Substitutions in a nanobody against a DUF2170 family protein

The target was a DUF2170 family protein: MDAVLQQRISEAGQRLAGQLGAFDVARIPGEVVVFKVEITGREELPIFITQADSQILCICYLWTESDIAPSRRTALLEAMLDLNIAIPLSSFGRIGDKYLIYGALACEAGADDLAQDLLALSDNAVDALEAMAEYLH

The starting nanobody, numbered sequentially along its chain, was: QVQLVESGGGLVQPGRSLRLSCAASGYIGDFLRLAWYRQAPGKQRELVASIFRNGNTKYADSVKGRFTISRDNGKNTVYLQMNSLKPEDTAVYYCNVSRNYYWGQGTQVTVSS

The two are predicted to dock like this:
Amino acid sequence: MDAVLQQRISEAGQRLAGQLGAFDVARIPGEVVVFKVEITGREELPIFITQADSQILCICYLWTESDIAPSRRTALLEAMLDLNIAIPLSSFGRIGDKYLIYGALACEAGADDLAQDLLALSDNAVDALEAMAEYLH
Amino acid sequence: QVQLVESGGGLVQPGRSLRLSCAASGYIGDFLRLAWYRQAPGKQRELVASIFRNGNTKYADSVKGRFTISRDNGKNTVYLQMNSLKPEDTAVYYCNVSRNYYWGQGTQVTVSS
């Protein structure tokens, strides 16, 4: 299952040539299967891809609790909830103190579906950092 | 699903102004980025202007100082004010939401004496 998912991620990167920079895909050691995807030109926004029983989850971390201006925290949280309806293929979330944007796919998703979600995720992450900068230190 | 309808295109003389409008079916305040693109005959579609949810704007070098992107959340509309029009601005102008995902049908702008 690891080799199949890694191959689909690499194929997705090849299909995105001309739209995104090259993918550098590496498996992170551990019990849970996690791949780190670095995109040339967007190395500050790596994507982490994991597969659980029910889905493939693609995650891009954006900021932490300590990055948020305390006086603007409520406004930021409400904005993220509102934006979840409108952003195509991606949604905001939080794990612990880390805020992120993510996409979820069926476990059987192929390279075309993965490419579509990864393009949206990377573009949405860049746009989120620009659009939400006023809430951060 | 977002539907976008452009209006305000037409034929104008060089040096004149036009204002393009884009009406959206979804609330525009919920989008990270709104934009205008244009495509001249035989050329690739190019970004003209973008506006982010926080009000920040970006412009192509060829239109800086002449064009202004804006939005009115109350009217659910994105605008492109085009001043000092040049023949090189002749193109079909497209309203866009979320980069590659939602496009209008386009409105023709022709700048000719």

All structures and changes in binding described here were predicted by computation, and none was confirmed by measurement.

The first variant combined N56->I in CDR2 with S98->G and N100->S in CDR3, and the predicted change in binding was a large increase. N100 had only grazed the target, whereas S100 hydrogen-bonded to target R42 and D123. I56 gave up a hydrogen bond to target E130, and G98 lost contact with target P88. The binder also shifted, bringing its R33 and S50 onto target E130. No substitution could be credited alone, and all three entered the parent sequence, the best design so far.

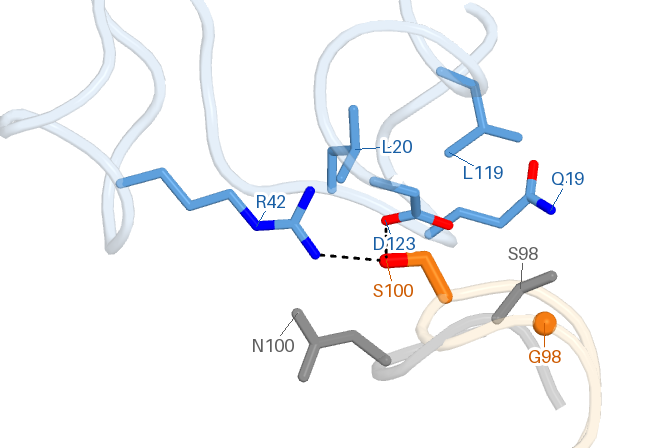
N100->S and S98->G near target R42 and D123, with the old binder overlaid on the new pose (old side chains gray, new orange, target blue). Dashes in these pictures mark polar contacts in a single prediction; only those that persist from model to model count as bonds in the text.

With L32->F, K58->N and G98->F, affinity was estimated to be far below that of the parent sequence. L32 in CDR1 had rested against target L83 and I87, and K58 had formed a salt bridge with target E134. The variant docked differently, with F32 near target L129 and F98 against target W63, perhaps because the original arrangement could not accommodate the added bulk.

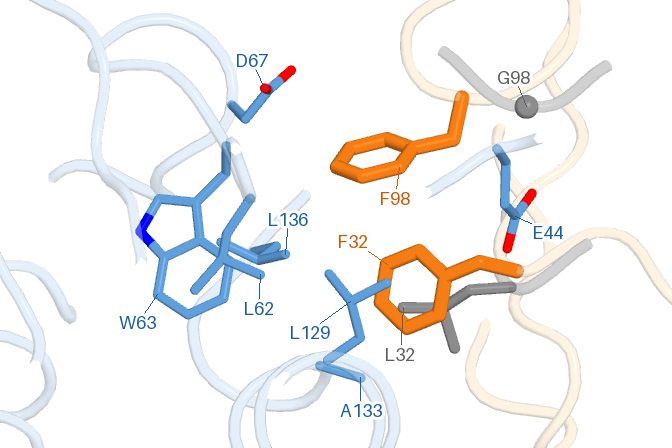
L32->F and G98->F near target W63 and L129, with the old binder overlaid on the new pose.

With R33->H, R99->M and Y101->M installed, the nanobody was predicted to be a much poorer binder. Both arginines had engaged target D127 and E130, and Y101 had lain against target L119. The variant could not be placed reliably, plausibly because it had lost two positive charges facing an acidic helix.

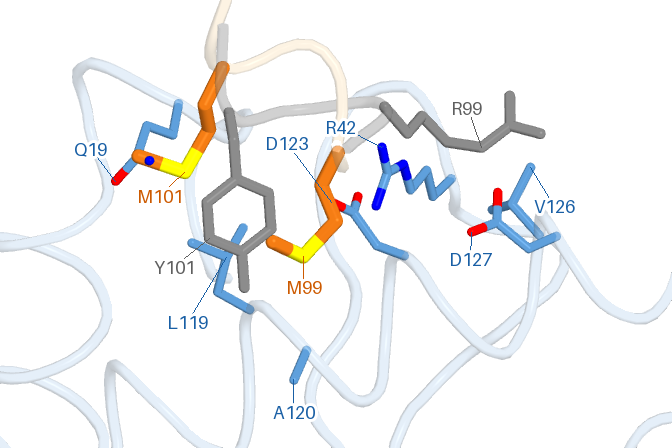
R99->M and Y101->M near target L119 and D127, overlaid on the parent's pose.

Given R33->D, N54->R and K58->H, computed binding dropped sharply. The substitutions removed side chains that had paired with target E130 and E134 and replaced one touching target L83. No dependable structure emerged, though an aspartate at binder position 33 would probably repel the acids that arginine had attracted.

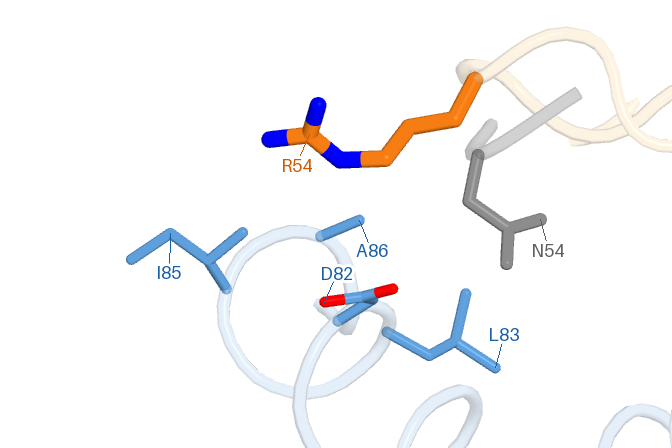
N54->R near target D82 and L83, overlaid on the parent's pose.

L32->W with K58->N was predicted to strengthen binding. Tryptophan kept leucine's contacts, extended to target A86, F92 and A128, and hydrogen-bonded to target N124. Its broad ring and polar NH seemed suited to this hydrophobic patch with a polar rim. N58 traded the salt bridge with target E134 for a hydrogen bond to the backbone of target E130, while binder R33 gained a salt bridge with target D127. Both substitutions joined the parent sequence.

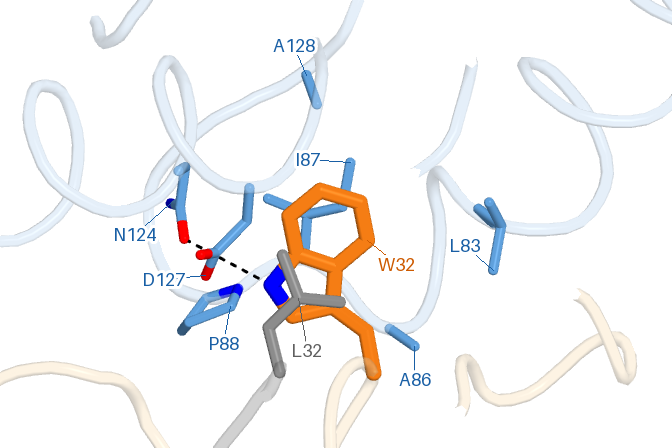
L32->W among target L83, A86, I87 and N124.

Modeling suggested that, upon W32->R and S50->R, the binder lost much of its affinity. The variant had no trustworthy placement. Arginine at 32 would put a charge against the hydrophobic patch, and at 50 it might be too long for the space where serine had bonded to target E130.

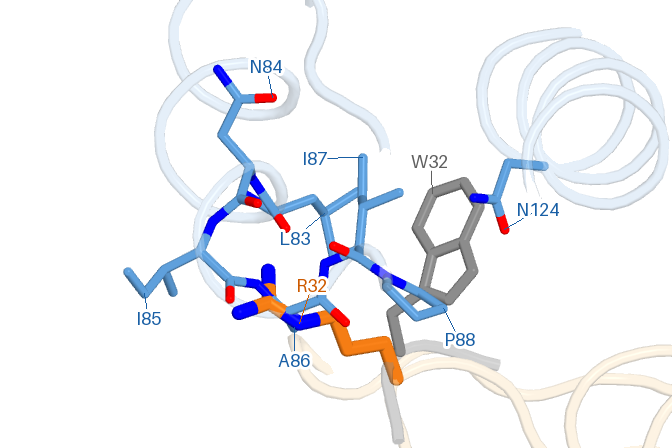
W32->R near target L83 and I87, overlaid on the parent's pose.

For S50->N with I56->V, the predicted change in binding was a large decrease. N50 still hydrogen-bonded to target E130, but binder R33 lost its salt bridge to that residue. V56 kept target A131 without reaching Y135 as isoleucine had. The larger side chain at 50 may have disturbed the network around the glutamate, although its effect was not isolated.

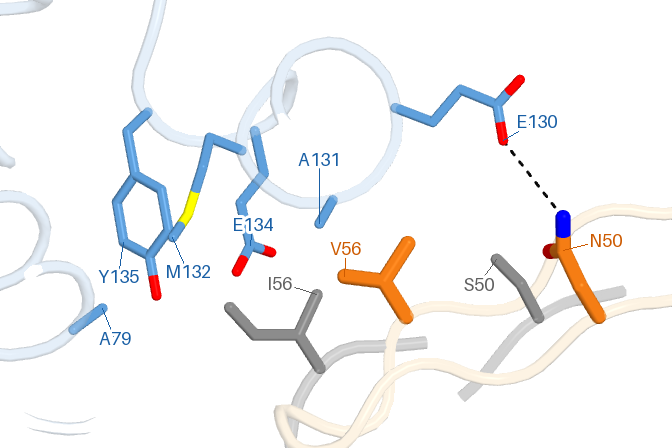
I56->V and S50->N near target E130, A131 and Y135.

The variant carrying F52->V, N58->W and Y101->L had a much lower estimated affinity than the parent sequence. F52 had covered target D127, E130 and A131, whereas valine met only target L83. W58 and L101 made only glancing contacts, and binder S50 lost its hydrogen bond to target E130, suggesting a looser fit along the helix.

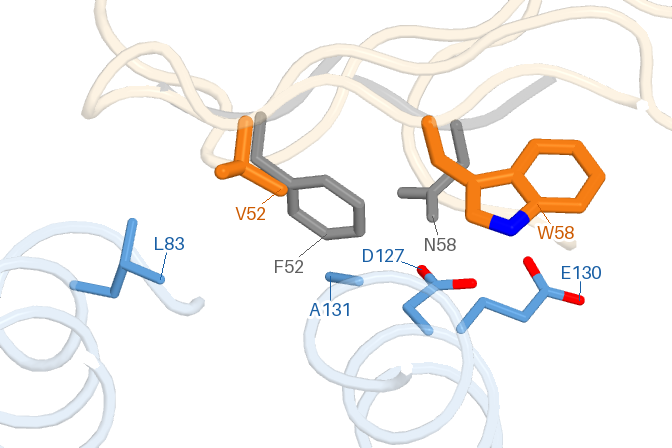
F52->V and N58->W near target L83, D127 and E130.

With W32->F, S100->N and Y101->R in place, the nanobody was expected to be a far weaker binder. Phenylalanine covered less of the hydrophobic patch and could not hydrogen-bond to target N124, and N100 lost serine's bonds to target D123. R101 formed a salt bridge with that aspartate but sat near the like charge of target R42, so its attraction probably came at a cost.

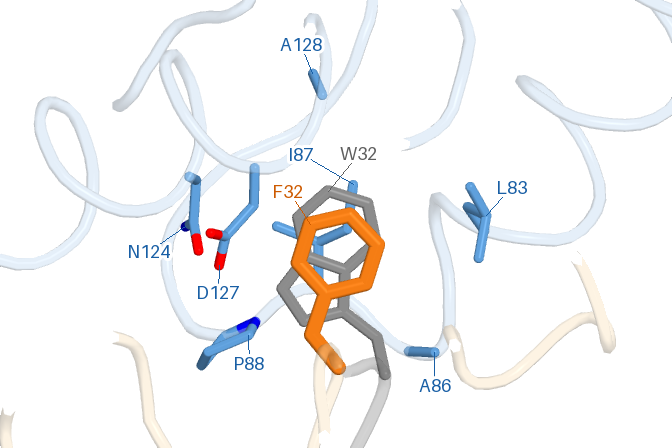
W32->F near target L83, I87 and N124.

Given R53->V, I56->V and Y101->A, predicted binding dropped. V53 only brushed target A86, where arginine had rested, V56 fell short of target Y135, and A101 lost target L119. Shortening these side chains probably thinned the packing around the edge of the interface.

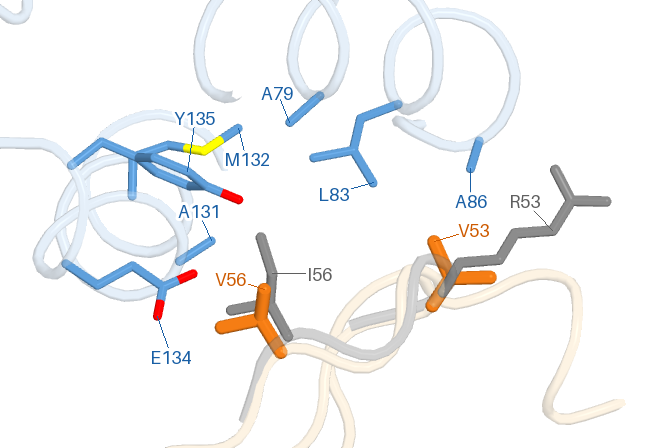
I56->V and R53->V near target L83, A86, A131 and Y135.

Together, I56->V, R99->N and Y101->K were predicted to weaken binding greatly. R99 had formed salt bridges with target D127 and E130, which neutral asparagine could not replace. Lysine at 101 apparently did not compensate, though the complex was too uncertain to read new contacts from.

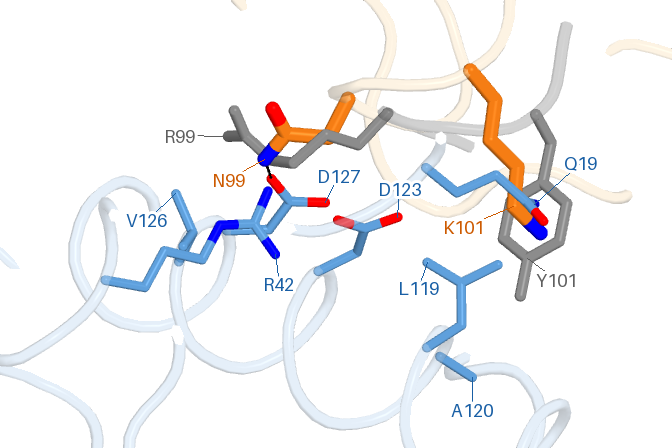
R99->N and Y101->K near target L119, D123 and D127.

Modeling indicated that, upon W32->Y, R33->K and F52->R, affinity fell steeply. All three original side chains had contacted target D127, and no convincing arrangement was found without them. Keeping a ring at 32 and a positive charge at 33 was not enough in this combination.

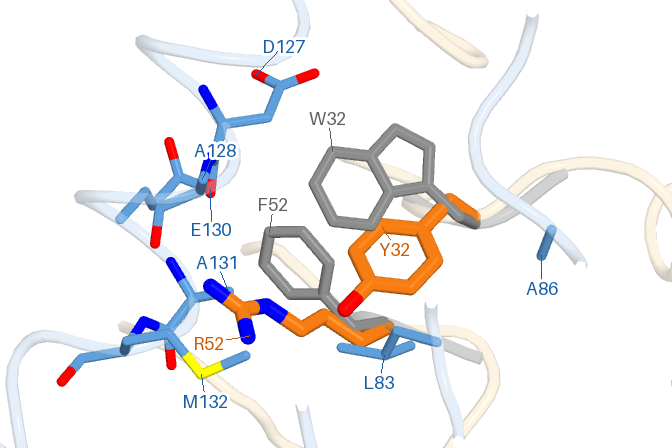
W32->Y and F52->R near target L83, D127 and E130, overlaid on the parent's pose.

For R53->S alone, the predicted change in binding was essentially none. Serine only skimmed target L83 and A86, and binder S100 regained a hydrogen bond to target R42. Arginine's contact with target A86 therefore seemed dispensable, but the parent sequence was kept.

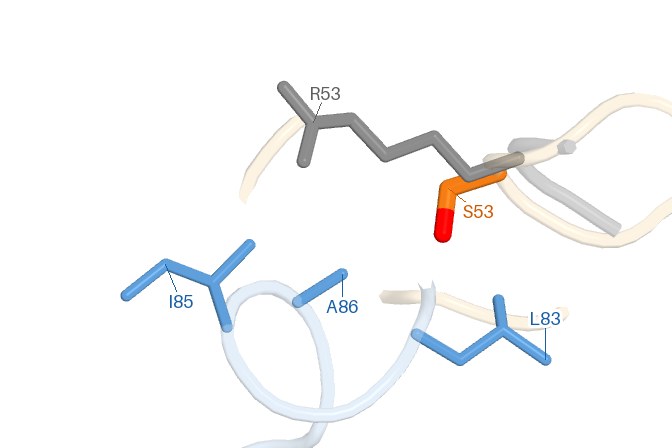
R53->S beside target L83, I85 and A86.

With R53->V and I56->E, estimated affinity was lower than that of the parent sequence. V53 again made only faint contact. E56 gave up isoleucine's packing against target A131 and Y135 and placed a negative charge near target E134. Since position 53 had tolerated losing arginine, the glutamate was the likelier cause.

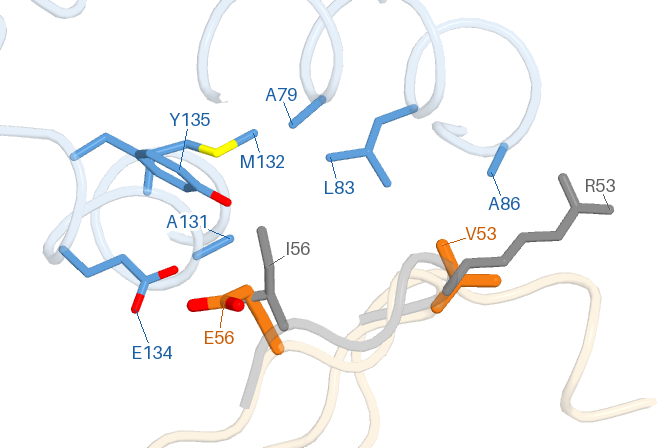
I56->E and R53->V near target A86, E134 and Y135.

With F52->I, N54->D and Y101->F installed, the nanobody was modeled as a far inferior binder. It lacked the ring that had covered target D127, E130 and A131, and it brought another negative charge toward an acidic surface. Without a credible structure, neither explanation could be checked against contacts.

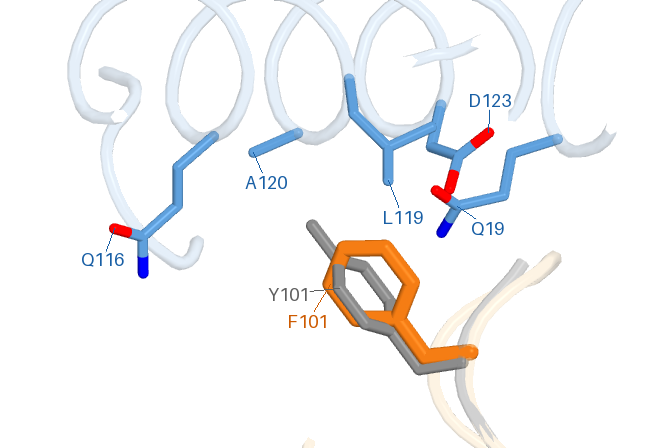
Y101->F near target Q116 and L119, overlaid on the parent's pose.

Given N58->V and Y101->E, computed binding fell a long way. Valine's side chain could not hydrogen-bond to the backbone of target E130, and glutamate would replace the ring on target L119 with a charge near target D123. These remained inferences, because the variant's position on the target was unresolved.

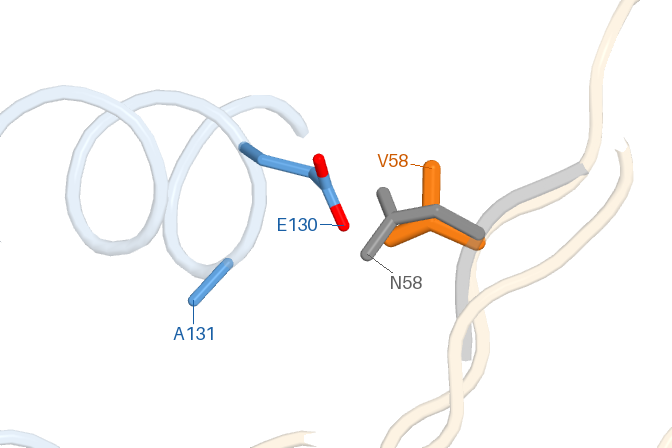
N58->V near target E130 and A131, overlaid on the parent's pose.

R53->P alone was predicted to strengthen binding. Proline nestled against target L83, whereas arginine had met target A86. Binder W32 gained target P88 and a hydrogen bond to target D127 while losing target F92, and binder S100 added a backbone hydrogen bond to target Q19. Because serine had been neutral here, the benefit probably came from proline's nonpolar ring or its restraint of the loop, rather than from removing the charge. P53 joined the parent sequence.

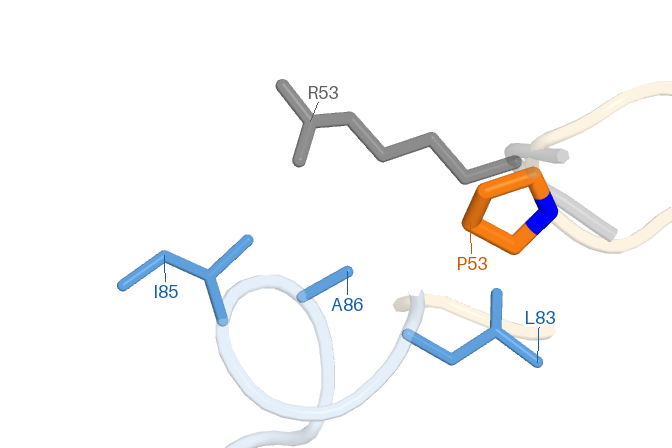
R53->P beside target L83, I85 and A86.

Modeling suggested that, upon W32->F and G98->R, the binder lost affinity. F32 kept the central hydrophobic contacts but lost target P88 and A128 and the hydrogen bonds to target N124 and D127. Glycine had hardly touched the target, and the new contact between R98 and target P88 apparently did not make up the difference.

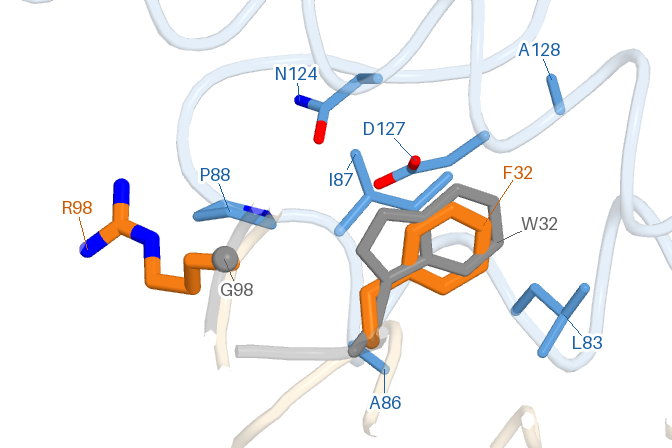
W32->F and G98->R near target I87, P88, N124 and D127.

The best design carried L32->W, R53->P, N56->I, K58->N, S98->G and N100->S, and was predicted to bind far better than the starting nanobody, through a confidently modeled interface.

Its sequence was: QVQLVESGGGLVQPGRSLRLSCAASGYIGDFWRLAWYRQAPGKQRELVASIFPNGITNYADSVKGRFTISRDNGKNTVYLQMNSLKPEDTAVYYCNVGRSYYWGQGTQVTVSS

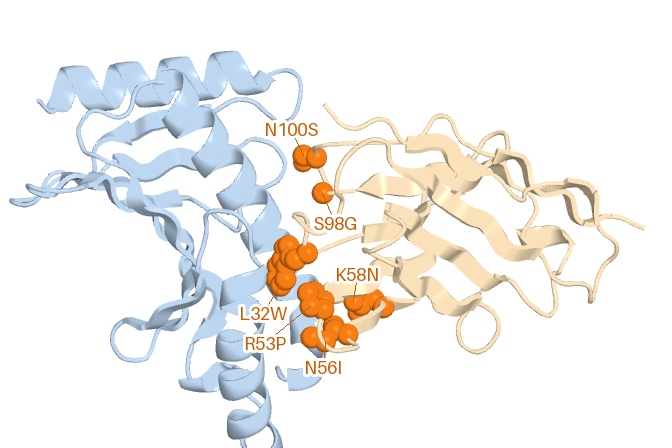
The whole final complex, with the target pale blue, the binder pale orange and side chains that differ from the start as orange spheres.

The predictions favored a binder that covered the target's hydrophobic patch at L83, A86 and I87 while complementing its acidic helix at D123, D127 and E130. On the binder, that meant tryptophan at 32 for breadth and hydrogen bonding, proline at 53 for compact packing, arginines at 33 and 99 for salt bridges, and phenylalanine at 52 against the helix. Small serines at 50 and 100 supplied hydrogen bonds, while I56 and Y101 added packing at the edges.

The predictions disfavored removing those arginines, replacing the rings at 32 and 52, enlarging positions 50, 98 or 100, and adding acids near the target's own. Only position 53 was varied alone, so the other preferences were inferred from combined substitutions and their contacts.